# Side-chain replacements in a minibinder against a methionine synthase activation domain

Our target is the activation domain of vitamin B12-dependent methionine synthase from Eubacteriales.

Target sequence: MYIENNDILTFLGYKNQKLDDSILNMINSCKEEAINLINERFIYGVYDIEEDKDIRLLNTNIVLSGESITRHLKDCNKVILFACTLGIDIERKIKLYEKIDLTKSIILDACASILVESLCDDIEKIIKKGLNKEYRYTLRFSPGYGDLDISSQKKVIGLLDANRKIGLTCSSNFILMPRKSVTAIIGISNNDIKSEYDICDSCHARENCMYRNNNNKCANYNK

Starting binder sequence: MKVLSAEERRRLRTMRKELRQELKELRKKQRKMKYKKDSPEFNKLQEQMFQTLQELFKVEKALNN

Predicted complex (target, then binder):
């Protein structure tokens, strides 16, 4: 799991403005602190799906509804559900710094956001290495993106037993607890999924997209 | 070594307070634009936030010598 200064700067809104060298020192300090505060955990499952008007996960009570997720999972016969977290300690430190050093709070929060996405990338590699080499995969899709109702968040957490297994739950408003956490859905197909994988290449915002430099983390890829 | 007059310190403390408030307001606007991240308006907001962050850091450094 790597975290680069340029990724943090881009996340913070850097666009070749003049940099004060001392802010780079703060970024390096926050990177070290973030790495020391995380306690990464994850859990996943692979489920067969059946598409009627909605996506039904077989041998479960889960139904995923919406045009965005249905299009995302087109030609898929399985899904990966996974959940991961950086743990609570980094979140507590970000909140502490909000009171005493707002600059440090913002930089540490950016470090955490980059790290959780890097963790998701690593988790995908681990999961895919253990599956059939001929499988093809969609990009990650999370509850609340597109027209997939955010209430699906609780269903994913429940099916994976994520609260008991990795200490990940959500509030009554479906906000993940800890906040630096992800739930994700990845489609699996035995056939090529060309249009889903090429969405960034055909995106009208390609030239101006800050997320393209951050390794395809943009939710707009699924719209 | 920098030696700040009492008047210079008061100006910097006022600037710090104003920059902190500005940064908090910009973060609120950023959160409201979560799904508009490909727009020129969002890009302009991000540039403002980064500039304000750097200005705040310089003021805080000057106050601490």
């Amino acid at each position: 799991m790597y975290i680069e200064n340029n990724d943090i700067l881009t996340f913070l809104g850097y666009k070749n403005q003049k940099l004060d060298d001392s802010i780079l020192n703060m970024i390096n300090s926050c990177k070290e602190e973030a790495i020391n505060l995380i306690n990464e955990r994850f859990i996943y499952g692979v489920y067969d799906i059946e598409e009627d008007k909605d996506i039904r996960l077989l041998n479960t009570n889960i139904v995923l509804s919406g045009e965005s997720i249905t299009r995302h999972l087109k030609d898929c016969n399985k899904v990966i559900l996974f959940a991961c977290t950086l743990g609570i300690d980094i979140e507590r430190k970000i909140k502490l710094y909000e009171k005493i050093d707002l600059t440090k709070s913002i930089i540490l929060d950016a470090c955490a956001s980059i790290l959780v996405e890097s963790l998701c990338d690593d988790i995908e590699k681990i999961i895919k290495k253990g599956l059939n080499k001929e499988y093809r995969y969609t990009l990650r899709f999370s509850p609340g993106y597109g027209d997939l109702d955010i209430s699906s968040q609780k269903k994913v957490i429940g099916l994976l037993d994520a609260n008991r297994k990795i200490g990940l739950t959500c509030s009554s408003n479906f906000i993940l607890m800890p906040r630096k956490s992800v739930t994700a859905i990845i489609g699996i197909s035995n056939n090529d999924i060309k249009s889903e994988y090429d969405i960034c290449d055909s995106c009208h915002a390609r030239e101006n997209c800050m997320y393209r430099n951050n390794n395809n983390k943009c939710a707009n890829y699924n719209k | 070594m920098k030696v700040l007059s009492a008047e210079e310190r008061r100006r910097l403390r006022t600037m710090r307070k104003e920059l902190r408030q500005e940064l908090k307001e910009l973060r609120k606007k950023q959160r409201k634009m979560k799904y508009k991240k490909d727009s020129p308006e969002f890009n302009k907001l991000q540039e403002q936030m980064f500039q304000t962050l750097q200005e705040l850091f310089k003021v805080e450094k000057a106050l601490n010598n």

Every structure here is computed, and so is every verdict on whether a change strengthens, weakens or preserves binding.

## Y35Q/K37L/F50T

We begin with Y35Q/K37L/F50T, and predicted binding goes down relative to the template, meaning our best design so far, for now the starting binder. The model cannot place this variant reliably, so we reason from the old contacts.

Binder residues Y35 and K37 sit in a loop and make little contact. F50, on the binder's second helix, lies against target L9, L12, G13, Y14, Q17 and L19. A small, polar threonine would cover that largely nonpolar patch poorly, though the replacements come together and we cannot separate their effects.

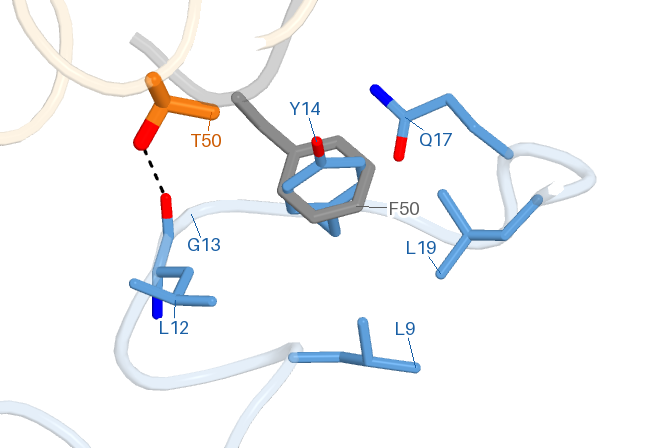
Here is F50T beside target L9, L12, G13, Y14, Q17 and L19, with the old side chain gray, the new one orange and target residues blue. Only one of the repeated predictions is pictured each time, with dashes for its possible hydrogen bonds; only those that persist from model to model count as bonds in the text.

## F42W/F50I/F57Y

The binder bearing F42W/F50I/F57Y is predicted to engage the target less tightly than the template does. Again, no dependable pose emerges.

Binder F42 has no consistent contact, while F57, farther along the second helix, rests on target S22, I23, M26 and T103. Tyrosine adds a hydroxyl that this site must accommodate. Isoleucine keeps position 50 hydrophobic but gives up the broad, flat ring. Either could be costly.

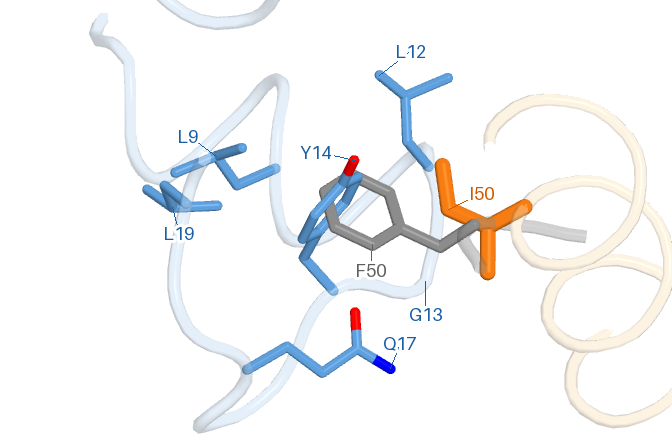
F50I is shown with target L9, L12, G13, Y14, Q17 and L19.

## K24R/F50R

The pair K24R/F50R seems, in the model, to hurt binding, and leaves the binder's placement uncertain.

K24, on the binder's first helix, leans on target L102, and arginine preserves both its charge and a long side chain. F50R is more drastic, bringing a charge to a patch rich in leucines. I suspect that replacement, although it is not tested alone.

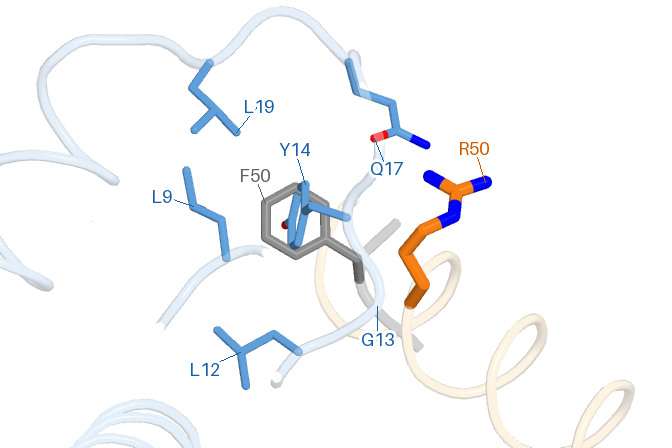
This view shows F50R among target L9, L12, G13, Y14, Q17 and L19.

## R20I/E47V

Give the binder R20I/E47V, and it will likely bind about as before, by prediction. We keep the template.

On the first helix, binder R20 only grazes target I100, D101 and L102, and isoleucine still grazes L102. On the second, valine rests against target K15 just as E47 does. You might expect the glutamate's charge to matter beside a lysine, but the modelled contact is simple packing, which valine can also supply.

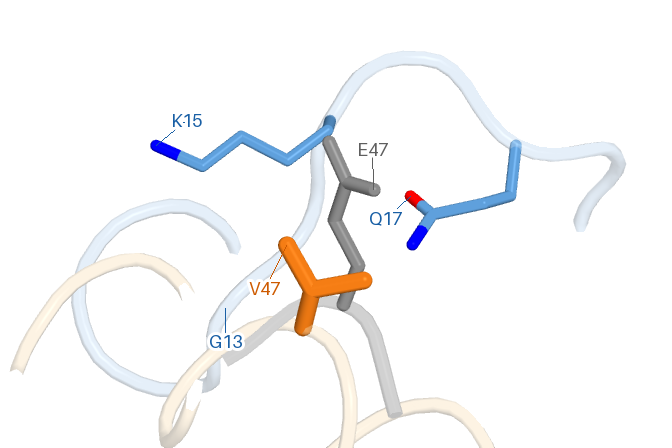
E47V appears beside target G13, K15 and Q17.

## K24E/F50L/F57Y

After K24E/F50L/F57Y, the modelled interface is plausibly less stable, and there is no trustworthy pose to inspect.

The binder reverses a charge beside target L102, adds a hydroxyl at position 57 and trades the ring at 50 for leucine. Every design that loses F50 has so far lost its pose, but always with other replacements present.

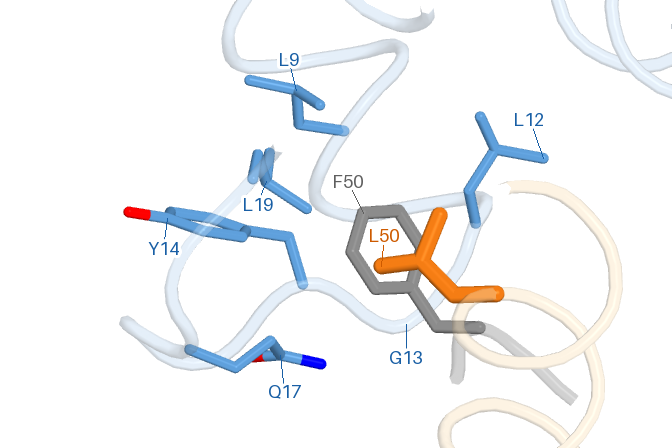
F50L is drawn with target L9, L12, G13, Y14, Q17 and L19.

## Q51N/F57H

With Q51N/F57H in place, the target is predicted to be engaged better than by the template. This becomes our new template.

Both positions are on the binder's second helix. Q51 has no lasting contact, whereas the shorter asparagine hydrogen-bonds to target Q17. Histidine at 57 keeps the phenylalanine's packing against target S22, I23, M26 and T103, and adds hydrogen bonds to the side chain and backbone of S22. Binder K61 also settles against S22.

A compact ring with polar nitrogens seems well suited to a site that mixes hydrophobic and hydroxyl groups, though N51 may share the credit.

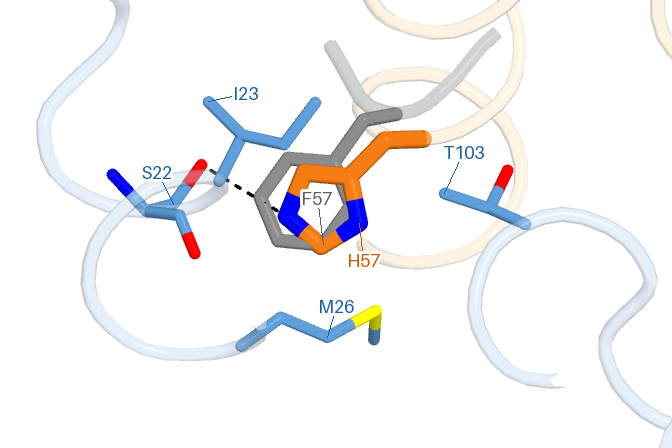
Here we see F57H with target S22, I23, M26 and T103.

## N43K/E47H/K61I

For N43K/E47H/K61I, the computed direction of binding is downward.

Along the second helix, binder N43 hydrogen-bonds to target K15, and lysine merely brushes it, bringing a like charge. Histidine at 47 hydrogen-bonds to target Q17 but gives up the packing on K15. Isoleucine at 61 still touches target S22, yet binder H57 loses a hydrogen bond to that serine. A new salt bridge from binder K58 to target D20 apparently does not make up for these losses.

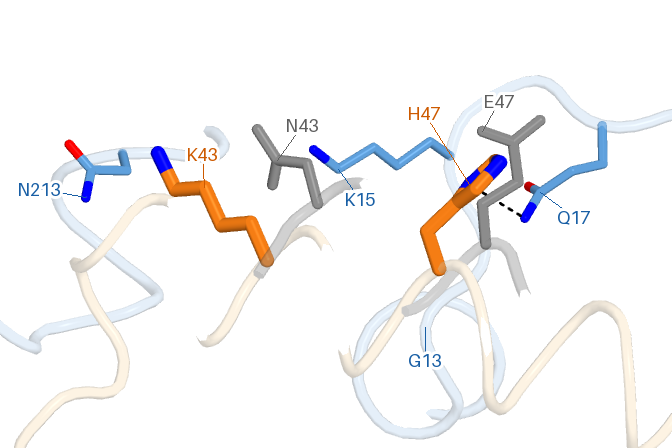
E47H and N43K are shown near target G13, K15, Q17 and N213.

## F50V

The binder bearing F50V alone is expected to hold the target less tightly than the template does.

Now we can isolate position 50. Valine touches target Y14 and Q17 but no longer packs against L9, L12, G13 or L19. The whole pose shifts: binder E47 leaves target K15, binder N51 loses its hydrogen bond to target Q17, and binder L53 leaves target L12. I infer that the phenyl ring both covers the patch and holds the helix in register, which fits the earlier designs too.

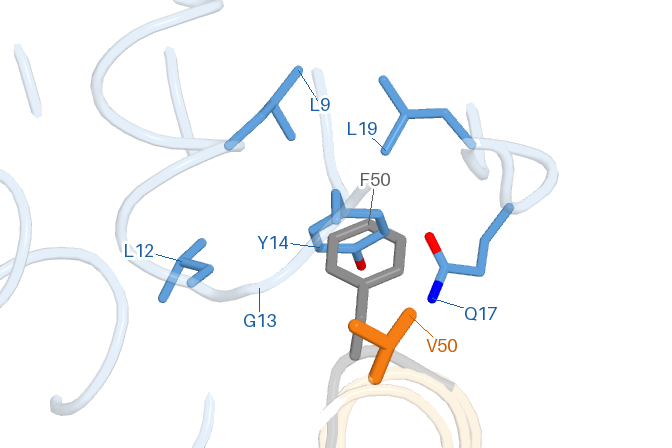
This close-up shows F50V with target L9, L12, G13, Y14, Q17 and L19.

## E60D

E60D seems to help predicted binding, and we carry it forward.

Binder E60, late in the second helix, hydrogen-bonds to target T103 but sits near the like charge of target D101. Aspartate loses that hydrogen bond and remains near D101. Elsewhere, binder Q46 gains a hydrogen bond to the backbone of target F11. The shorter side chain may let the helix settle differently, but the local contacts do not explain the gain.

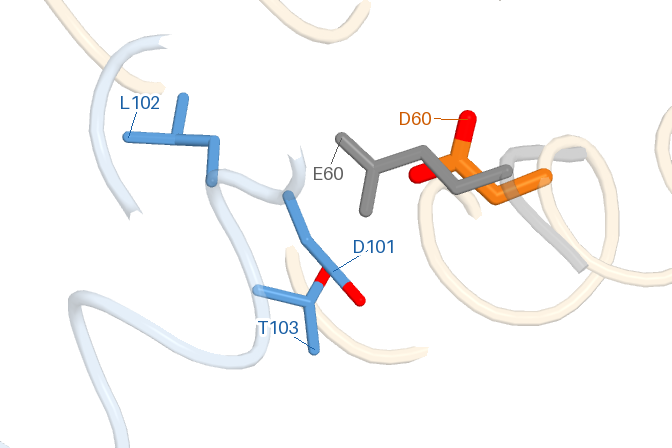
E60D is drawn beside target D101, L102 and T103.

## Q54W/H57L

If the binder is given Q54W/H57L, the prediction is that it will bind the target worse.

Binder Q54, in the middle of the second helix, hydrogen-bonds to the backbone of target K18 and D20. Tryptophan packs against target L19, D20 and I23 but makes neither bond. Leucine at 57 loses the hydrogen bond to target S22 and the contact with M26, and binder K61 comes away from S22. Although binder F50 now reaches target I23, trading polar bonds for hydrophobic surface appears to be a poor exchange here.

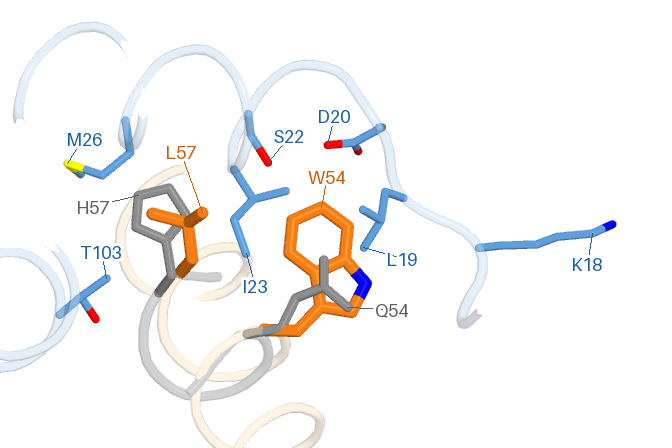
H57L and Q54W appear with target K18, L19, D20, S22, I23, M26 and T103.

## L56Q

The predicted interface after L56Q is plausibly less stable than the template's.

Binder L56, on the second helix, packs against target L102. Glutamine loses that contact and only skims target T103. Since nothing else is replaced, the likely lesson is that this target leucine prefers a nonpolar partner at position 56.

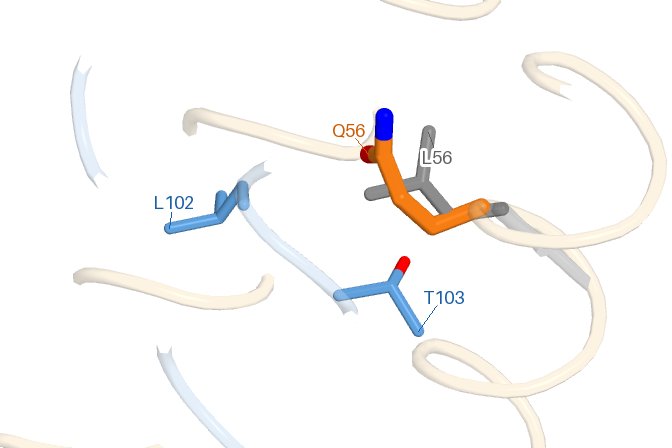
L56Q is shown next to target L102 and T103.

## R27H/Q46T

With R27H/Q46T, the model has the target engaged better than by the template, so both replacements stay.

On the first helix, binder R27 packs on target I106 and forms a salt bridge with D109. Histidine keeps the packing and offers D109 a hydrogen bond instead. On the second helix, threonine at 46 gives up the glutamine's bond to the target F11 backbone and its packing on G13.

But look at the neighbours. Binder Q30 now bonds to that F11 backbone, and binder M49 takes over from L53 in packing on target L12. The smaller side chains may allow a closer fit, though we cannot tell which matters more.

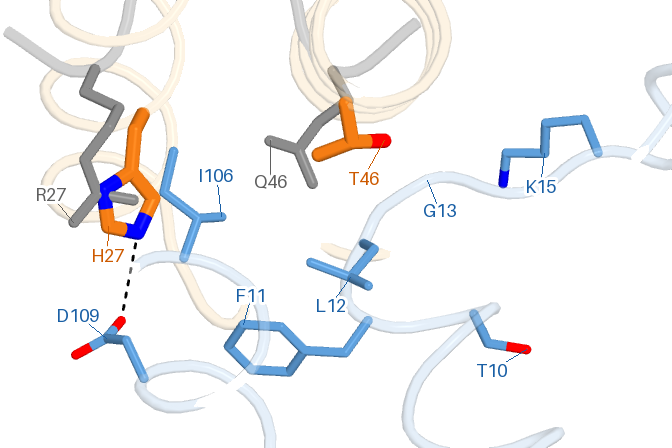
Q46T and R27H are drawn with target T10, F11, L12, G13, K15, I106 and D109.

## K24R/K61M

For K24R/K61M, predicted binding shows no real movement, and the template stays.

Arginine at binder position 24 packs on target L102 as lysine does. Methionine at 61 keeps the packing on target S22 while dropping the lysine's hydrogen bond. Both positions seem to tolerate another long side chain, which strengthens our suspicion that F50R was the trouble in K24R/F50R.

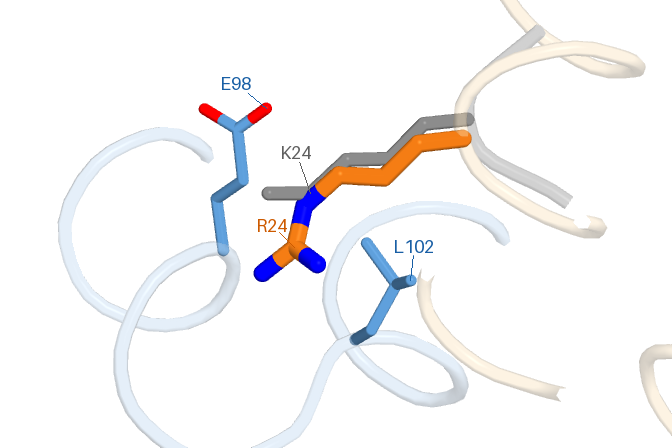
Here is K24R beside target E98 and L102.

## R20D/N43E

The binder bearing R20D/N43E is computed to engage the target less tightly than the template does.

In this template, binder R20 hydrogen-bonds to the backbone of target E98 and packs on L102. Aspartate loses the bond, scarcely reaches L102 and brings negative charge toward target E98 and D101. Isoleucine was tolerated here earlier, when R20 made only glancing contact, so the cost may reflect the new charge or the changed template. Binder position 43 just brushes target K15 either way, and binder H57 loses its packing on target T103.

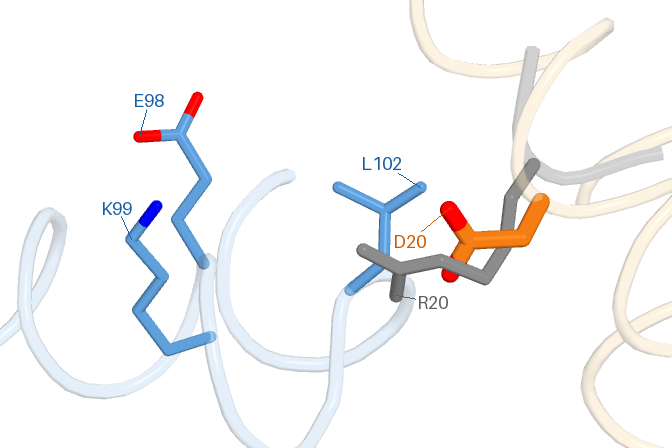
R20D is shown with target E98, K99 and L102.

## Y35Q/L53N

Y35Q/L53N seems to hurt predicted binding severely, and the model finds no reliable pose.

Binder Y35, in the loop, only grazes target N208 and C209. L53, on the second helix, nestles against target T103, I106 and I107, where a polar asparagine would be a poor substitute. L53N is the likelier cause, but Y35Q also appeared in our first design, which lost its pose too, so we cannot clear it.

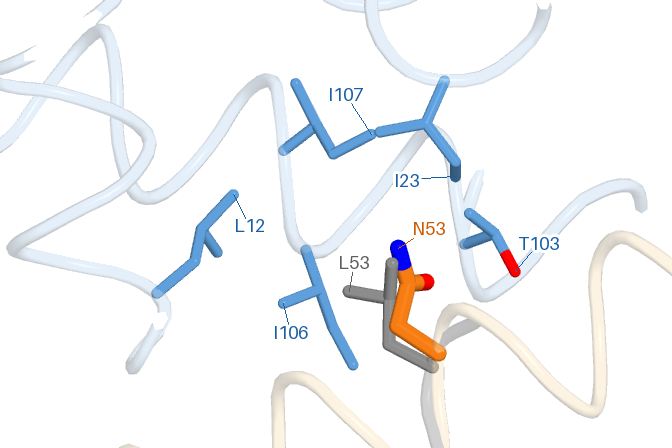
L53N, with the variant laid onto the earlier design's pose, is shown among target L12, I23, T103, I106 and I107.

## K24Y/K36I/Q54F

Give the binder K24Y/K36I/Q54F, and it is expected to bind far worse.

Phenylalanine at binder position 54 keeps the packing on target L19 and I23, but its ring cannot hydrogen-bond to the backbone of K18 and D20. Tyrosine at 24 hardly touches target L102, and isoleucine at 36 loses the loop's faint contact with target N208 and R212.

The losses spread: binder R20 lets go of target E98 and L102, and binder Q30 lets go of target F11. A new bond from binder H57 to the target I23 backbone does not appear to compensate.

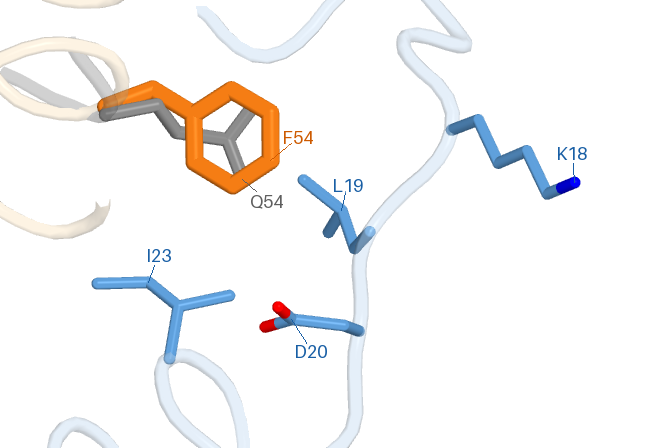
Q54F is drawn beside target K18, L19, D20 and I23.

## K34V/K36H/Q54F

After K34V/K36H/Q54F, the computed interface is plausibly much less stable.

Neither new loop residue holds steady contact with the target. Binder F54 again packs without the backbone hydrogen bonds, while binder Q30, M49 and H57 lose their contacts with target F11, L12 and T103, respectively. Every design with an aromatic residue at 54 fares worse, which points to the glutamine's amide. Still, both Q54F designs also replace K36, so the evidence is not clean.

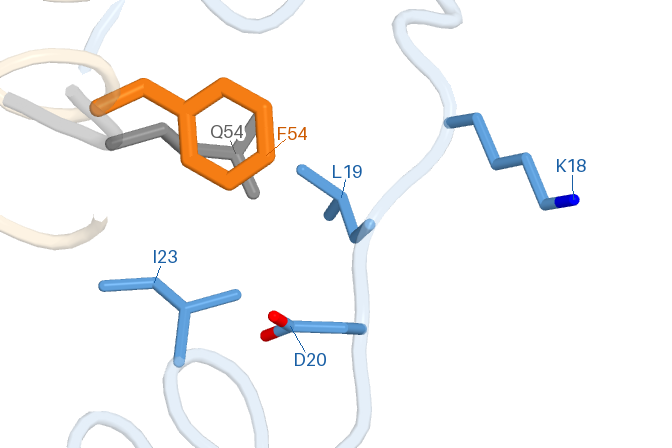
This view shows Q54F with target K18, L19, D20 and I23.

## R31Q/K34L/K37A

With R31Q/K34L/K37A in place, the target is predicted to be engaged better than by the template, and we adopt all three.

Binder R31, on the first helix, sits near the like charge of target R179. Glutamine removes that pairing and lightly touches target F11, D109 and K180. In the loop, leucine at 34 makes no steady contact, and alanine at 37 just grazes target C209. Each replacement removes a positive charge, so reduced repulsion is a reasonable guess, but none is tested alone.

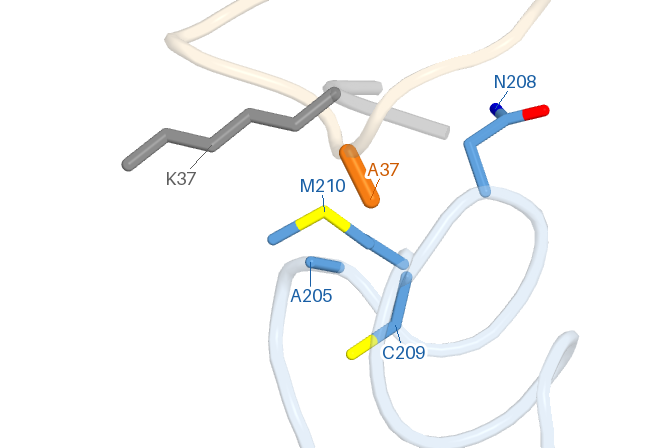
K37A appears near target A205, N208, C209 and M210.

## What this target wants from a binder

That design is our best overall, carrying R27H/R31Q/K34L/K37A/Q46T/Q51N/F57H/E60D. It is predicted to bind far better than the starting binder, with a confidently modelled interface.

Final binder sequence: MKVLSAEERRRLRTMRKELRQELKELHKKQQKMLYKADSPEFNKLTEQMFNTLQELHKVDKALNN

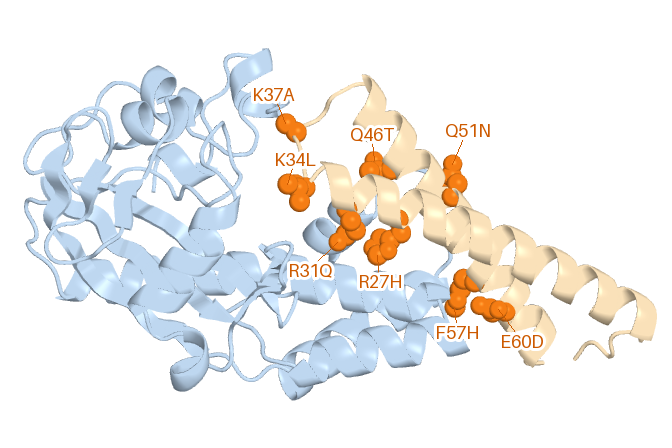
The whole final complex is shown with the target pale blue, the binder pale orange and the side chains that differ from the start as orange spheres.

The predictions favor a hydrophobic core on the binder's second helix: phenylalanine at 50 against target L9, L12, Y14 and L19, leucine at 53 against target T103, I106 and I107, and leucine at 56 against target L102. Binder L23 and M49 extend that packing.

Around this core, they favor well-placed polar side chains: binder Q54 for the backbone of target K18 and D20, binder H57 for target S22, and binder N51 for target Q17. On the first helix, the favored design has H27 bonding to target D109, and R20 and Q30 reaching the target backbone at E98 and F11. Aspartate is preferred to glutamate at binder position 60, for reasons that remain unclear, and less positive charge around positions 31 to 37 appears helpful.

The predictions argue against giving up the ring at 50, making 53 or 56 polar, putting an aromatic residue at 54, and perhaps placing an acid at 20. The evidence is firmest at 50 and 56, where single replacements isolate the effect.